Fitting a nanobody to a greasy patch with a polar rim

The site on this target, an NAD-dependent epimerase/dehydratase family protein from Actinomycetes, posed a mixed chemical problem. Its helices and strands offered nonpolar side chains to be covered, while nearby backbone groups and polar side chains needed hydrogen-bond partners. A binder had to accommodate both.

Target sequence: MMDVLVIGGSRYFGKHVIEQLLAAGVRVTVVNRGSAAAPAGTTHLVADRDDEAALRAALGSRTFDAVLDQVCYTPRQADIAARVFDGRTGR

Starting nanobody (VHH) sequence: DVQLVESGGGLVQPGGSLRLSCAYSGSISNIVTMDWYRQAPGKERELVAGIFAFRGAPADSTNYADSVKGRFTISRDSAKNTVYLQMNSLKPEDTAVYYCNALLLSRVGGSNYWGQGTQVTVSS

Structure prediction before any mutation:
Amino acid sequence: MMDVLVIGGSRYFGKHVIEQLLAAGVRVTVVNRGSAAAPAGTTHLVADRDDEAALRAALGSRTFDAVLDQVCYTPRQADIAARVFDGRTGR
Amino acid sequence: DVQLVESGGGLVQPGGSLRLSCAYSGSISNIVTMDWYRQAPGKERELVAGIFAFRGAPADSTNYADSVKGRFTISRDSAKNTVYLQMNSLKPEDTAVYYCNALLLSRVGGSNYWGQGTQVTVSS
Repeated sequence: MMDVLVIGGSRYFGKHVIEQLLAAGVRVTVVNRGSAAAPAGTTHLVADRDDEAALRAALGSRTFDAVLDQVCYTPRQADIAARVFDGRTGR
Repeated sequence: DVQLVESGGGLVQPGGSLRLSCAYSGSISNIVTMDWYRQAPGKERELVAGIFAFRGAPADSTNYADSVKGRFTISRDSAKNTVYLQMNSLKPEDTAVYYCNALLLSRVGGSNYWGQGTQVTVSS
């Protein structure tokens, strides 16, 4: 079973993407700011993706096969993601 | 690492039609979605239509913003690595730069890839 971390995805097309991944047999953990509930069947973590310390704290020791970052728009956000996900993805 | 190239934009009268194309290449096996966004002057970029194209799924699935539902159709030709946006019954408020977006599974951040955009202008 593939294990994927999704960043964002609580609204509109993003929620649908998560539901389709679940239907395809993917195990999904969702990180968002907590303004909306994560889809049923997911593990939901609340953190600001722009706050590196909060993101690390929410993730704990969890690891994943891959990341789906629906809200990475800036170089700063990409730098945070690279630092946080290093050692947490892949096998 | 995907490259996206949009084409098909232009000037059209209200009520007219255009078809946008987004050719994609590179490491395409990890694509989860292909979306069209648009950005009008002074406004934020907004999602217009999307297609779920994950390899683990039995079929593609599409979604649309309420403002374009019934007028726009997204489709994919996987043999040509191209996504289309058929835009019918165009209105002045559809005027924007349209961007193709690919969302990929990745091992490190940076799951989104963007094209350069194509201008659509709906005007008399």

Nothing here was measured: the structures were computed, and every verdict on binding came from a prediction about the interface. Numbering runs sequentially along each chain and follows no antibody scheme. A script chose the mutations, always in the nanobody, and each variant was built on and compared with the best design so far, called the working design.

1. F52L/L105A changed two nonpolar contacts. Phe52 in CDR2 had rested on the target's Gln20 and Leu21, and Leu105 in CDR3 on its Met2, Val4, Ala66 and Leu68. One would expect this variant to bind much more weakly than the starting design. No reliable complex emerged. Both replacements were smaller, so lost hydrophobic coverage was a plausible cause.

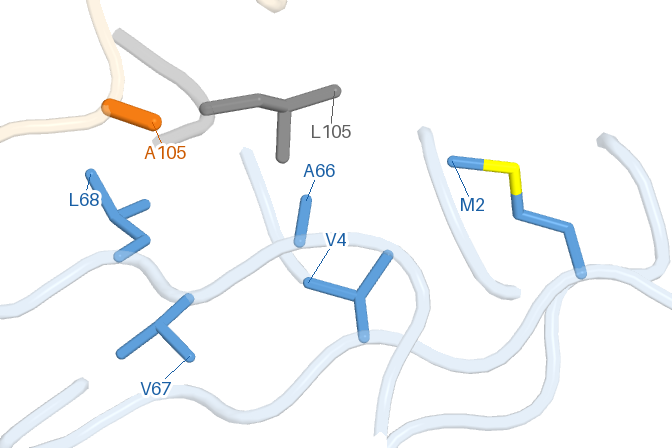
L105A near target Met2, Val4, Ala66 and Leu68, with the old side chain gray, the new one orange and target residues blue. In every panel, a dashed line is a polar contact in that particular model; the description keeps to bonds found in a majority of the models.

2. L103F/L105F/R107E altered CDR3, where Leu103 had touched target Leu68, Leu105 had covered the nonpolar strand surface, and Arg107 had made a backbone hydrogen bond to target Thr89. Introducing these mutations sharply decreased predicted affinity. The nanobody could not be placed with confidence. Two rigid rings may have crowded the strands, though the charge reversal could also have mattered.

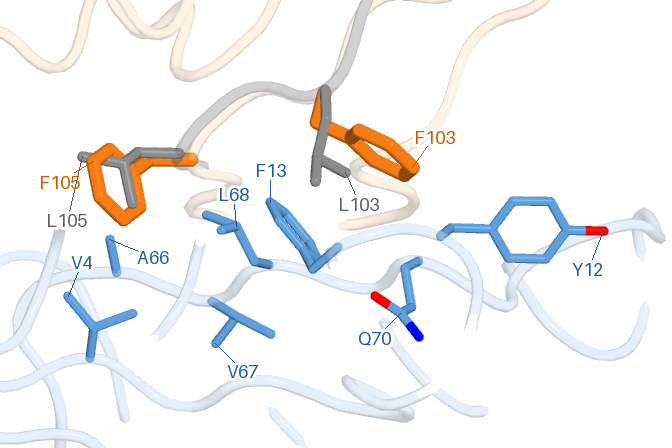
L103F and L105F beside target Val4, Phe13, Ala66, Leu68 and Gln70.

3. I28T/S106M replaced Ile28 in CDR1, which had no steady target contact, and Ser106, whose backbone had paired with that of target Val67. Per the model, this pair probably enhanced recognition, and it became the working design. Thr28 made no steady contact either, Met106 kept the pairing, and binder Ser111 gained a backbone-to-backbone hydrogen bond with target Asp69. CDR3 may have settled better along the strand, but neither mutation could be credited alone.

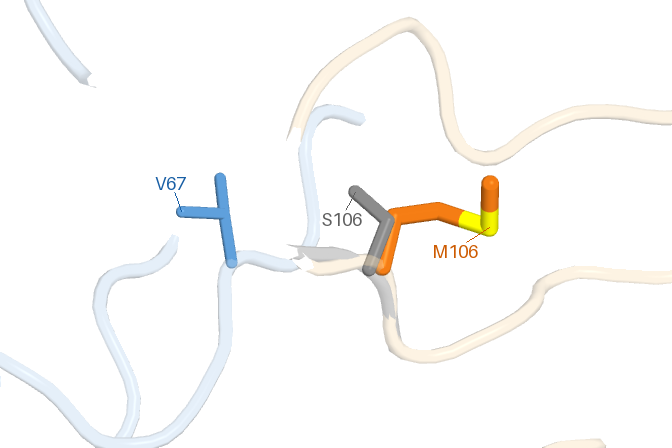
S106M next to target Val67.

4. D35W/F52I changed Asp35 in CDR1, which lacked a steady partner, and Phe52, which had lain against the target's helical Gln20 and Leu21. As far as predicted binding went, the pair was severely detrimental. The binding geometry was left unresolved. Isoleucine perhaps could not reproduce the ring's broad face, or tryptophan needed more room than was available.

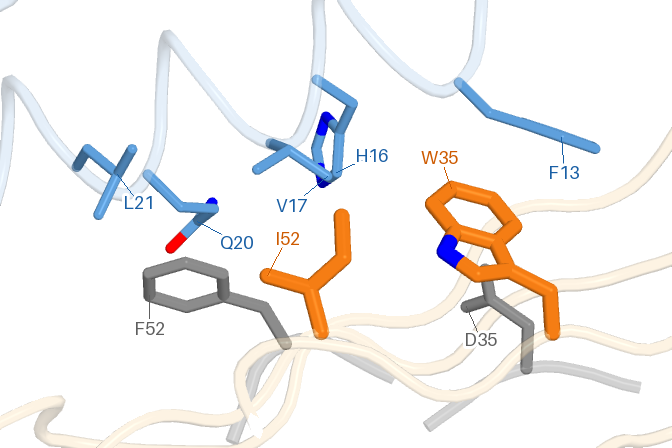
D35W and F52I with target Phe13, Val17, Gln20 and Leu21.

5. V32F/S111R enlarged two small residues. Val32 in CDR1 had touched target Leu68, while Ser111 in CDR3 had contacted Leu68 and Asp69 and hydrogen-bonded to the latter's backbone. The variant's affinity was estimated to be far lower than the working design's. With no dependable structure to inspect, crowding around that strand was only a reasonable guess.

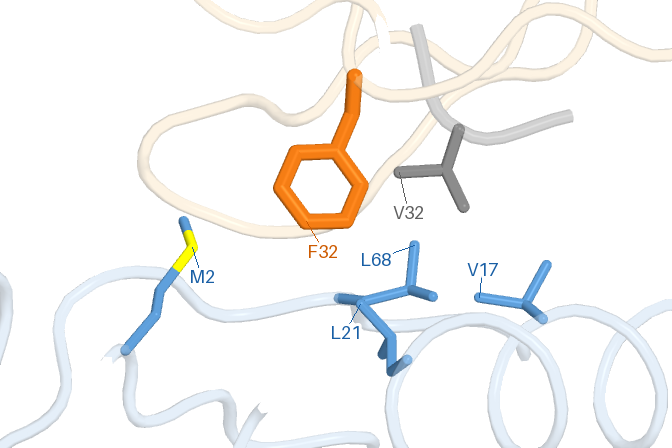
V32F among target Met2, Val17, Leu21 and Leu68.

6. L105V/G109N shortened Leu105, the partner of target Met2, Val4, Ala66 and Leu68, and added a side chain at Gly109, which had only grazed target Asp69. One would expect much weaker binding than with the working design. No convincing arrangement was found. Valine may have fitted the patch less well, or the loop may have needed glycine's flexibility.

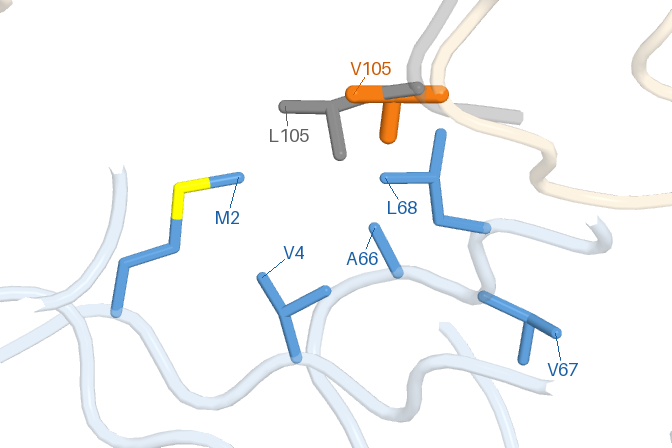
L105V facing target Met2, Val4, Ala66 and Leu68.

7. F52Q/F54L/N112H removed both CDR2 rings and a CDR3 amide. Phe52 had met target Gln20 and Leu21, Phe54 had covered Leu21, Ala24 and Val26, and Asn112 had hydrogen-bonded to the target's Gln70 backbone. Introducing the three greatly lowered predicted affinity. The model settled on no clear complex, plausibly because the helix around target Leu21 lost much of its nonpolar cover.

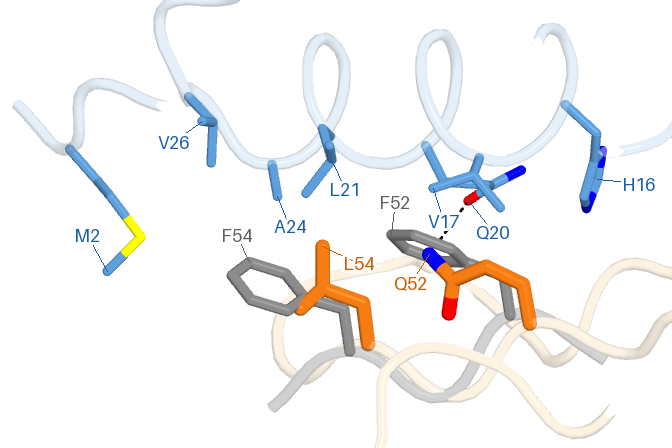
F52Q and F54L along target Gln20, Leu21, Ala24 and Val26.

8. R107M/S111Y replaced Arg107, which had a backbone hydrogen bond to target Thr89 and leaned on Gly90, and Ser111, which had sat against target Leu68 and Asp69. Per the model, this probably impaired recognition badly. The placement was too uncertain to give contacts. Like arginine earlier, tyrosine may have been too large for a position whose serine reached the target's backbone.

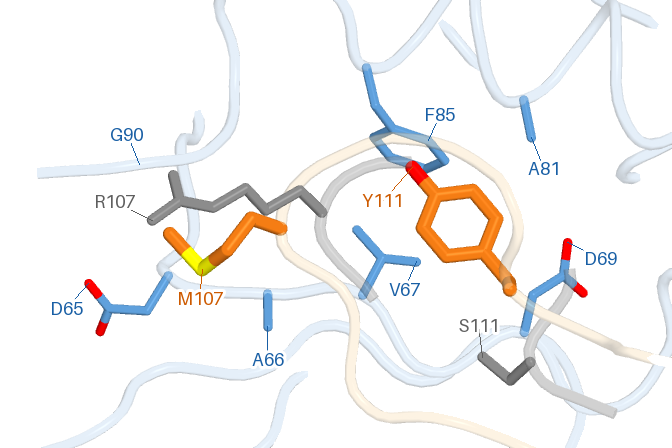
R107M and S111Y near target Val67, Asp69, Phe85 and Gly90.

9. T33M/F54H changed Thr33 in CDR1, which had touched target Val17, and Phe54, which had covered target Leu21, Ala24 and Val26. For computed binding, the combination was strongly detrimental. It gave no trustworthy complex. Histidine kept a ring but brought polar nitrogens to a greasy surface, and methionine may have outgrown threonine's space.

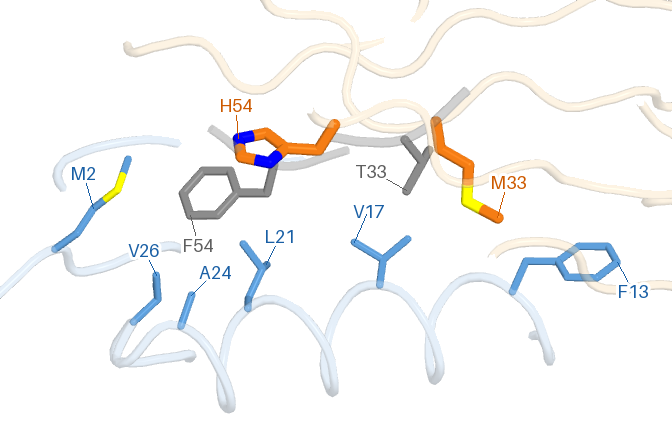
T33M and F54H beside target Val17, Leu21, Ala24 and Val26.

10. G56P/M106L replaced Gly56 in CDR2, which had just brushed target Ala24, and Met106, backbone-paired with target Val67. Affinity was estimated to be far below that of the working design, and the binding mode was unclear. Leucine could in principle make the same backbone bond, so proline's restriction of CDR2 was a suspect, though an unproven one.

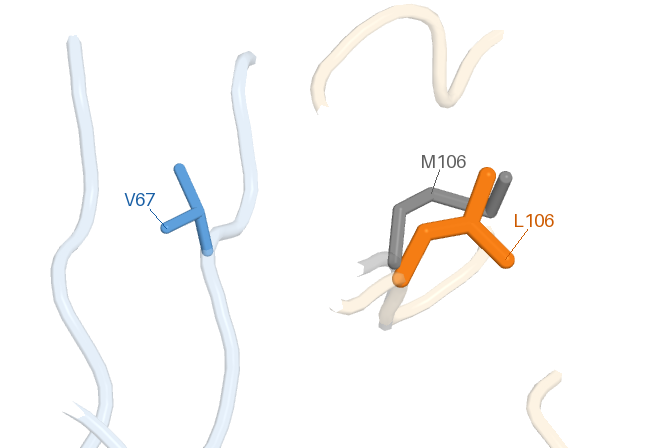
M106L alongside target Val67.

11. M34I/G56L changed Met34 in CDR1, which had no lasting target contact, and Gly56, at the fringe of target Ala24. One would expect this variant to bind more tightly than the working design, which it replaced. Leu56 now reached target Met2, while Ile34 had no steady partner. The added hydrophobic contact may have helped, as may an indirect effect of isoleucine on CDR1.

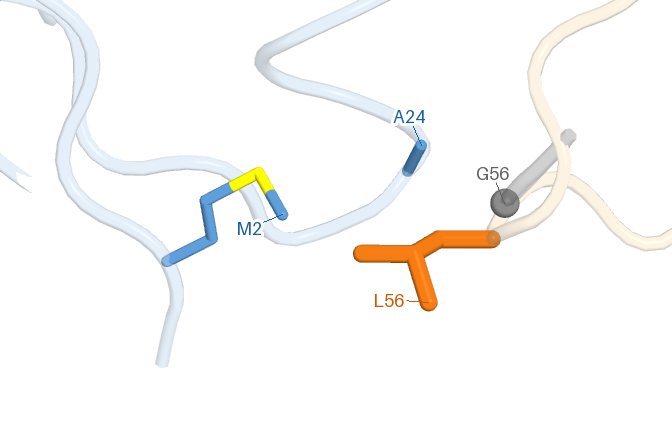
G56L with target Met2 and Ala24.

12. F54M/L103Y replaced Phe54, on target Leu21, Ala24 and Val26, and Leu103, by then touching target Val17, Leu68 and Gln70. Introducing the pair cut predicted affinity steeply. No well-defined complex resulted. Methionine kept the nonpolar character but lost the flat shape, while tyrosine, like phenylalanine earlier, may have been too wide at 103.

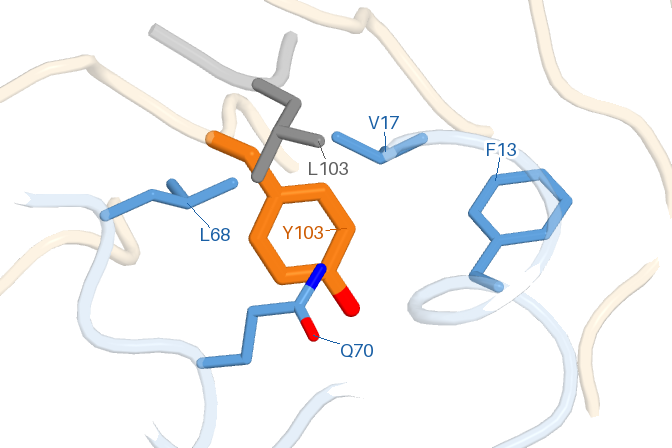
L103Y amid target Phe13, Val17, Leu68 and Gln70.

13. F54W/G109L enlarged Phe54, the partner of target Leu21, Ala24 and Val26, and Gly109, which had skimmed target Asp69. Per the model, recognition probably suffered greatly. Yet Trp54 kept those partners and added target Met2, Leu109 met target Asp69, Ala78, Ala81 and Ala82, and binder Ser61 engaged target His16 and Gln20. Meanwhile, binder Leu56 lost Met2, and Ser111 lost Leu68 and its backbone pairing with Asp69. The bulk may have displaced neighbors, but the contacts did not explain so large a drop.

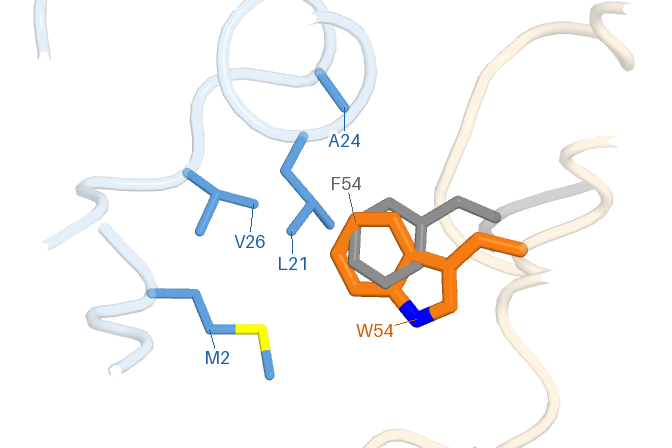
F54W against target Met2, Leu21, Ala24 and Val26.

14. L56G/L103K/M106S reversed two earlier mutations and added a lysine. Leu56 had touched target Met2, Leu103 had met target Val17, Leu68 and Gln70, and Met106 had paired with the target's Val67 backbone. As far as predicted binding went, the set was beneficial, and it became the working design. Lys103 contacted only Gln70, Gly56 again grazed Ala24, and Ser106 kept the pairing. Binder Phe52 gained target Val17 and Ser61 engaged His16 and Gln20, while binder Leu105 and Ser111 left Leu68 and Ser111 lost its backbone pairing with Asp69. A slender, polar-tipped chain may have suited this rim, although lysine's effect was not isolated.

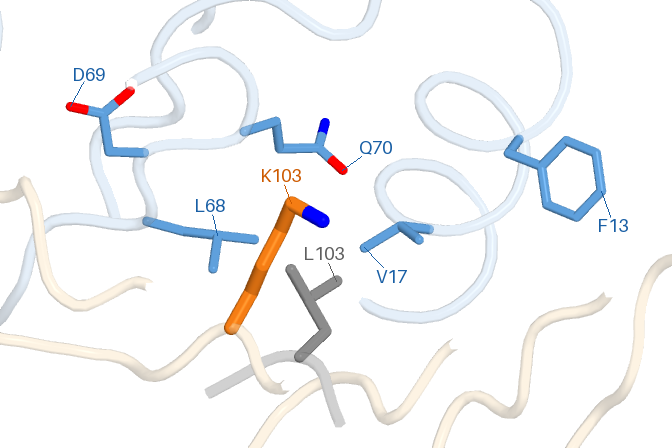
L103K near target Val17, Leu68, Asp69 and Gln70.

15. T33Y/G109Q/G110N replaced Thr33, on target Val17, and two CDR3 glycines: Gly109 had lightly touched target Val67 and Asp69, and Gly110 had made a backbone hydrogen bond to Asp69. Estimated affinity was much lower than the working design's. Tyr33 reached target Phe13, Val17 and Gln70, hydrogen-bonding to the last, but Gln109 merely brushed Ala82 and Asn110 had no steady contact. Binder Ser111 and Asn112 bonded to the Asp69 backbone, while binder Ser61, Tyr64 and Val108 lost contacts with target Gln20, Tyr12 and Phe85, respectively. Removing the glycines may have reshaped the loop.

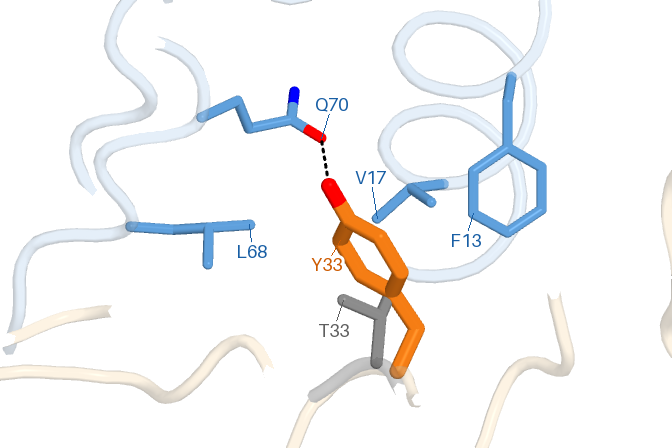
T33Y beside target Phe13, Val17, Leu68 and Gln70.

16. K103R/L105M made conservative swaps at Lys103, which had touched target Gln70, and Leu105, which had rested on target Val4 and Ala66. One would expect binding far weaker than the working design's. Arg103 added target Leu68 and a hydrogen bond to the Asp69 backbone, and Met105 added target Met2 and Leu21. However, binder Val108 left target Ala82 and Phe85, and binder Tyr64 lost its bond to Tyr12. The local gains perhaps came at the cost of the overall seating.

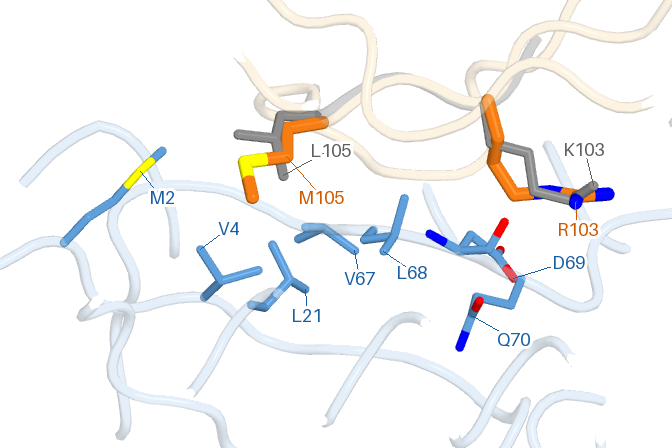
K103R and L105M with target Met2, Val4, Leu21, Leu68, Asp69 and Gln70.

17. F54G/K103R/G110N changed Phe54, over target Leu21, Ala24 and Val26, Lys103, beside target Gln70, and Gly110, bonded to target Asp69. Introducing them caused a large fall in predicted affinity, with no credible placement. Deleting the ring probably uncovered the nonpolar patch, but both other mutations had also appeared in poorly rated variants.

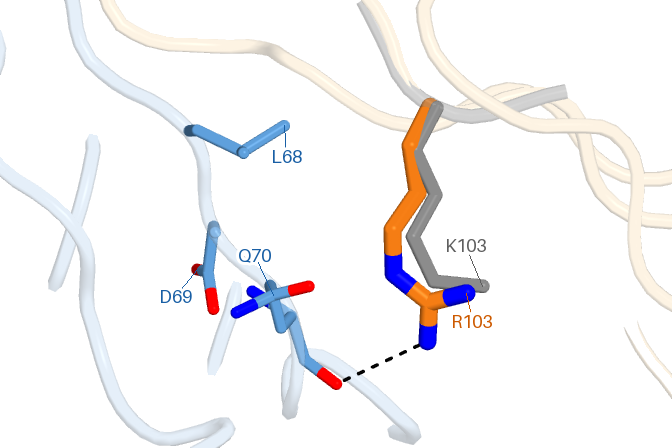
K103R next to target Leu68, Asp69 and Gln70.

18. T33M/L105F/N112L replaced Thr33, on target Val17, Leu105, on target Val4 and Ala66, and Asn112, now hydrogen-bonded to the target's Cys72 backbone. Per the model, recognition was probably heavily impaired. The complex remained ill-defined. Leucine could not supply the amide's hydrogen bond, and the two larger side chains may have fitted poorly.

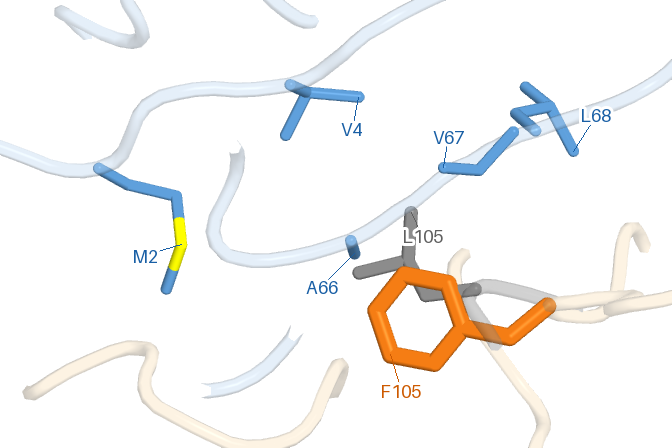
L105F by target Met2, Val4, Ala66 and Leu68.

19. L105Q/G109A changed Leu105, still against target Val4 and Ala66, and Gly109, in faint contact with target Val67 and Asp69. In terms of predicted binding, the pair was highly detrimental, and no reliable structure was obtained. An amide was probably a poor match for that nonpolar surface, and even alanine may have constrained the loop.

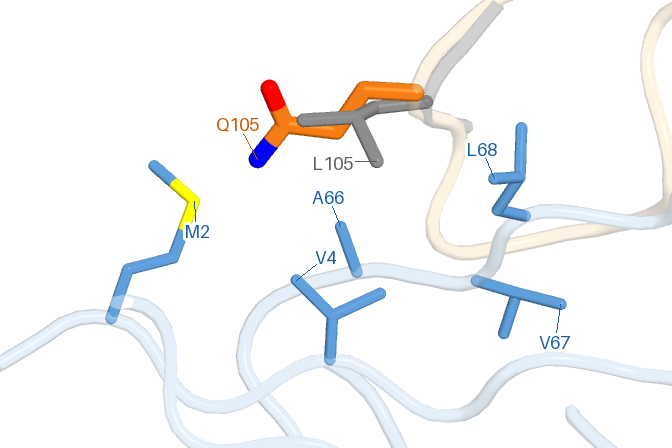
L105Q laid onto the earlier design's pose, near target Met2, Val4, Ala66 and Leu68.

The best design overall was variant 14, which differed from the start by I28T/M34I/L103K. It was predicted to bind far better than the starting nanobody, with a confidently modelled interface.

Final sequence: DVQLVESGGGLVQPGGSLRLSCAYSGSTSNIVTIDWYRQAPGKERELVAGIFAFRGAPADSTNYADSVKGRFTISRDSAKNTVYLQMNSLKPEDTAVYYCNAKLLSRVGGSNYWGQGTQVTVSS

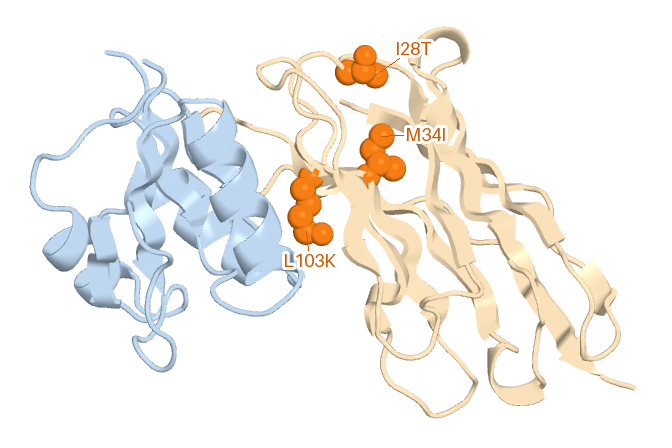
The whole final complex, with the target pale blue, the binder pale orange and side chains that differ from the start as orange spheres.

Because mutations always came in groups, the preferences at single positions remained inferences. The predictions favored phenylalanine at binder positions 52 and 54, covering the target from Val17 to Val26, and leucine at 105, against target Val4 and Ala66. Every variant that changed one of these fared much worse. They also favored compact Val32 and Thr33 against target Leu68 and Val17, and lysine at 103 beside target Gln70, where variants with rings or arginine did poorly.

Along CDR3, the favored design made hydrogen bonds from binder Ser106, Arg107, Gly110 and Asn112 to target Val67, Thr89, Asp69 and Cys72, with Val108 on target Ala82 and Phe85. Keeping glycine at 109 and 110 and a small residue at 111 appeared to suit that loop. The framework contributed too, with Leu47 and Asn63 on target Phe13, Ser61 at His16 and Gln20, and Tyr64 bonded to Tyr12. The predictions argued against resizing the nonpolar anchors, making them polar, or adding bulk for extra contacts that displaced existing ones.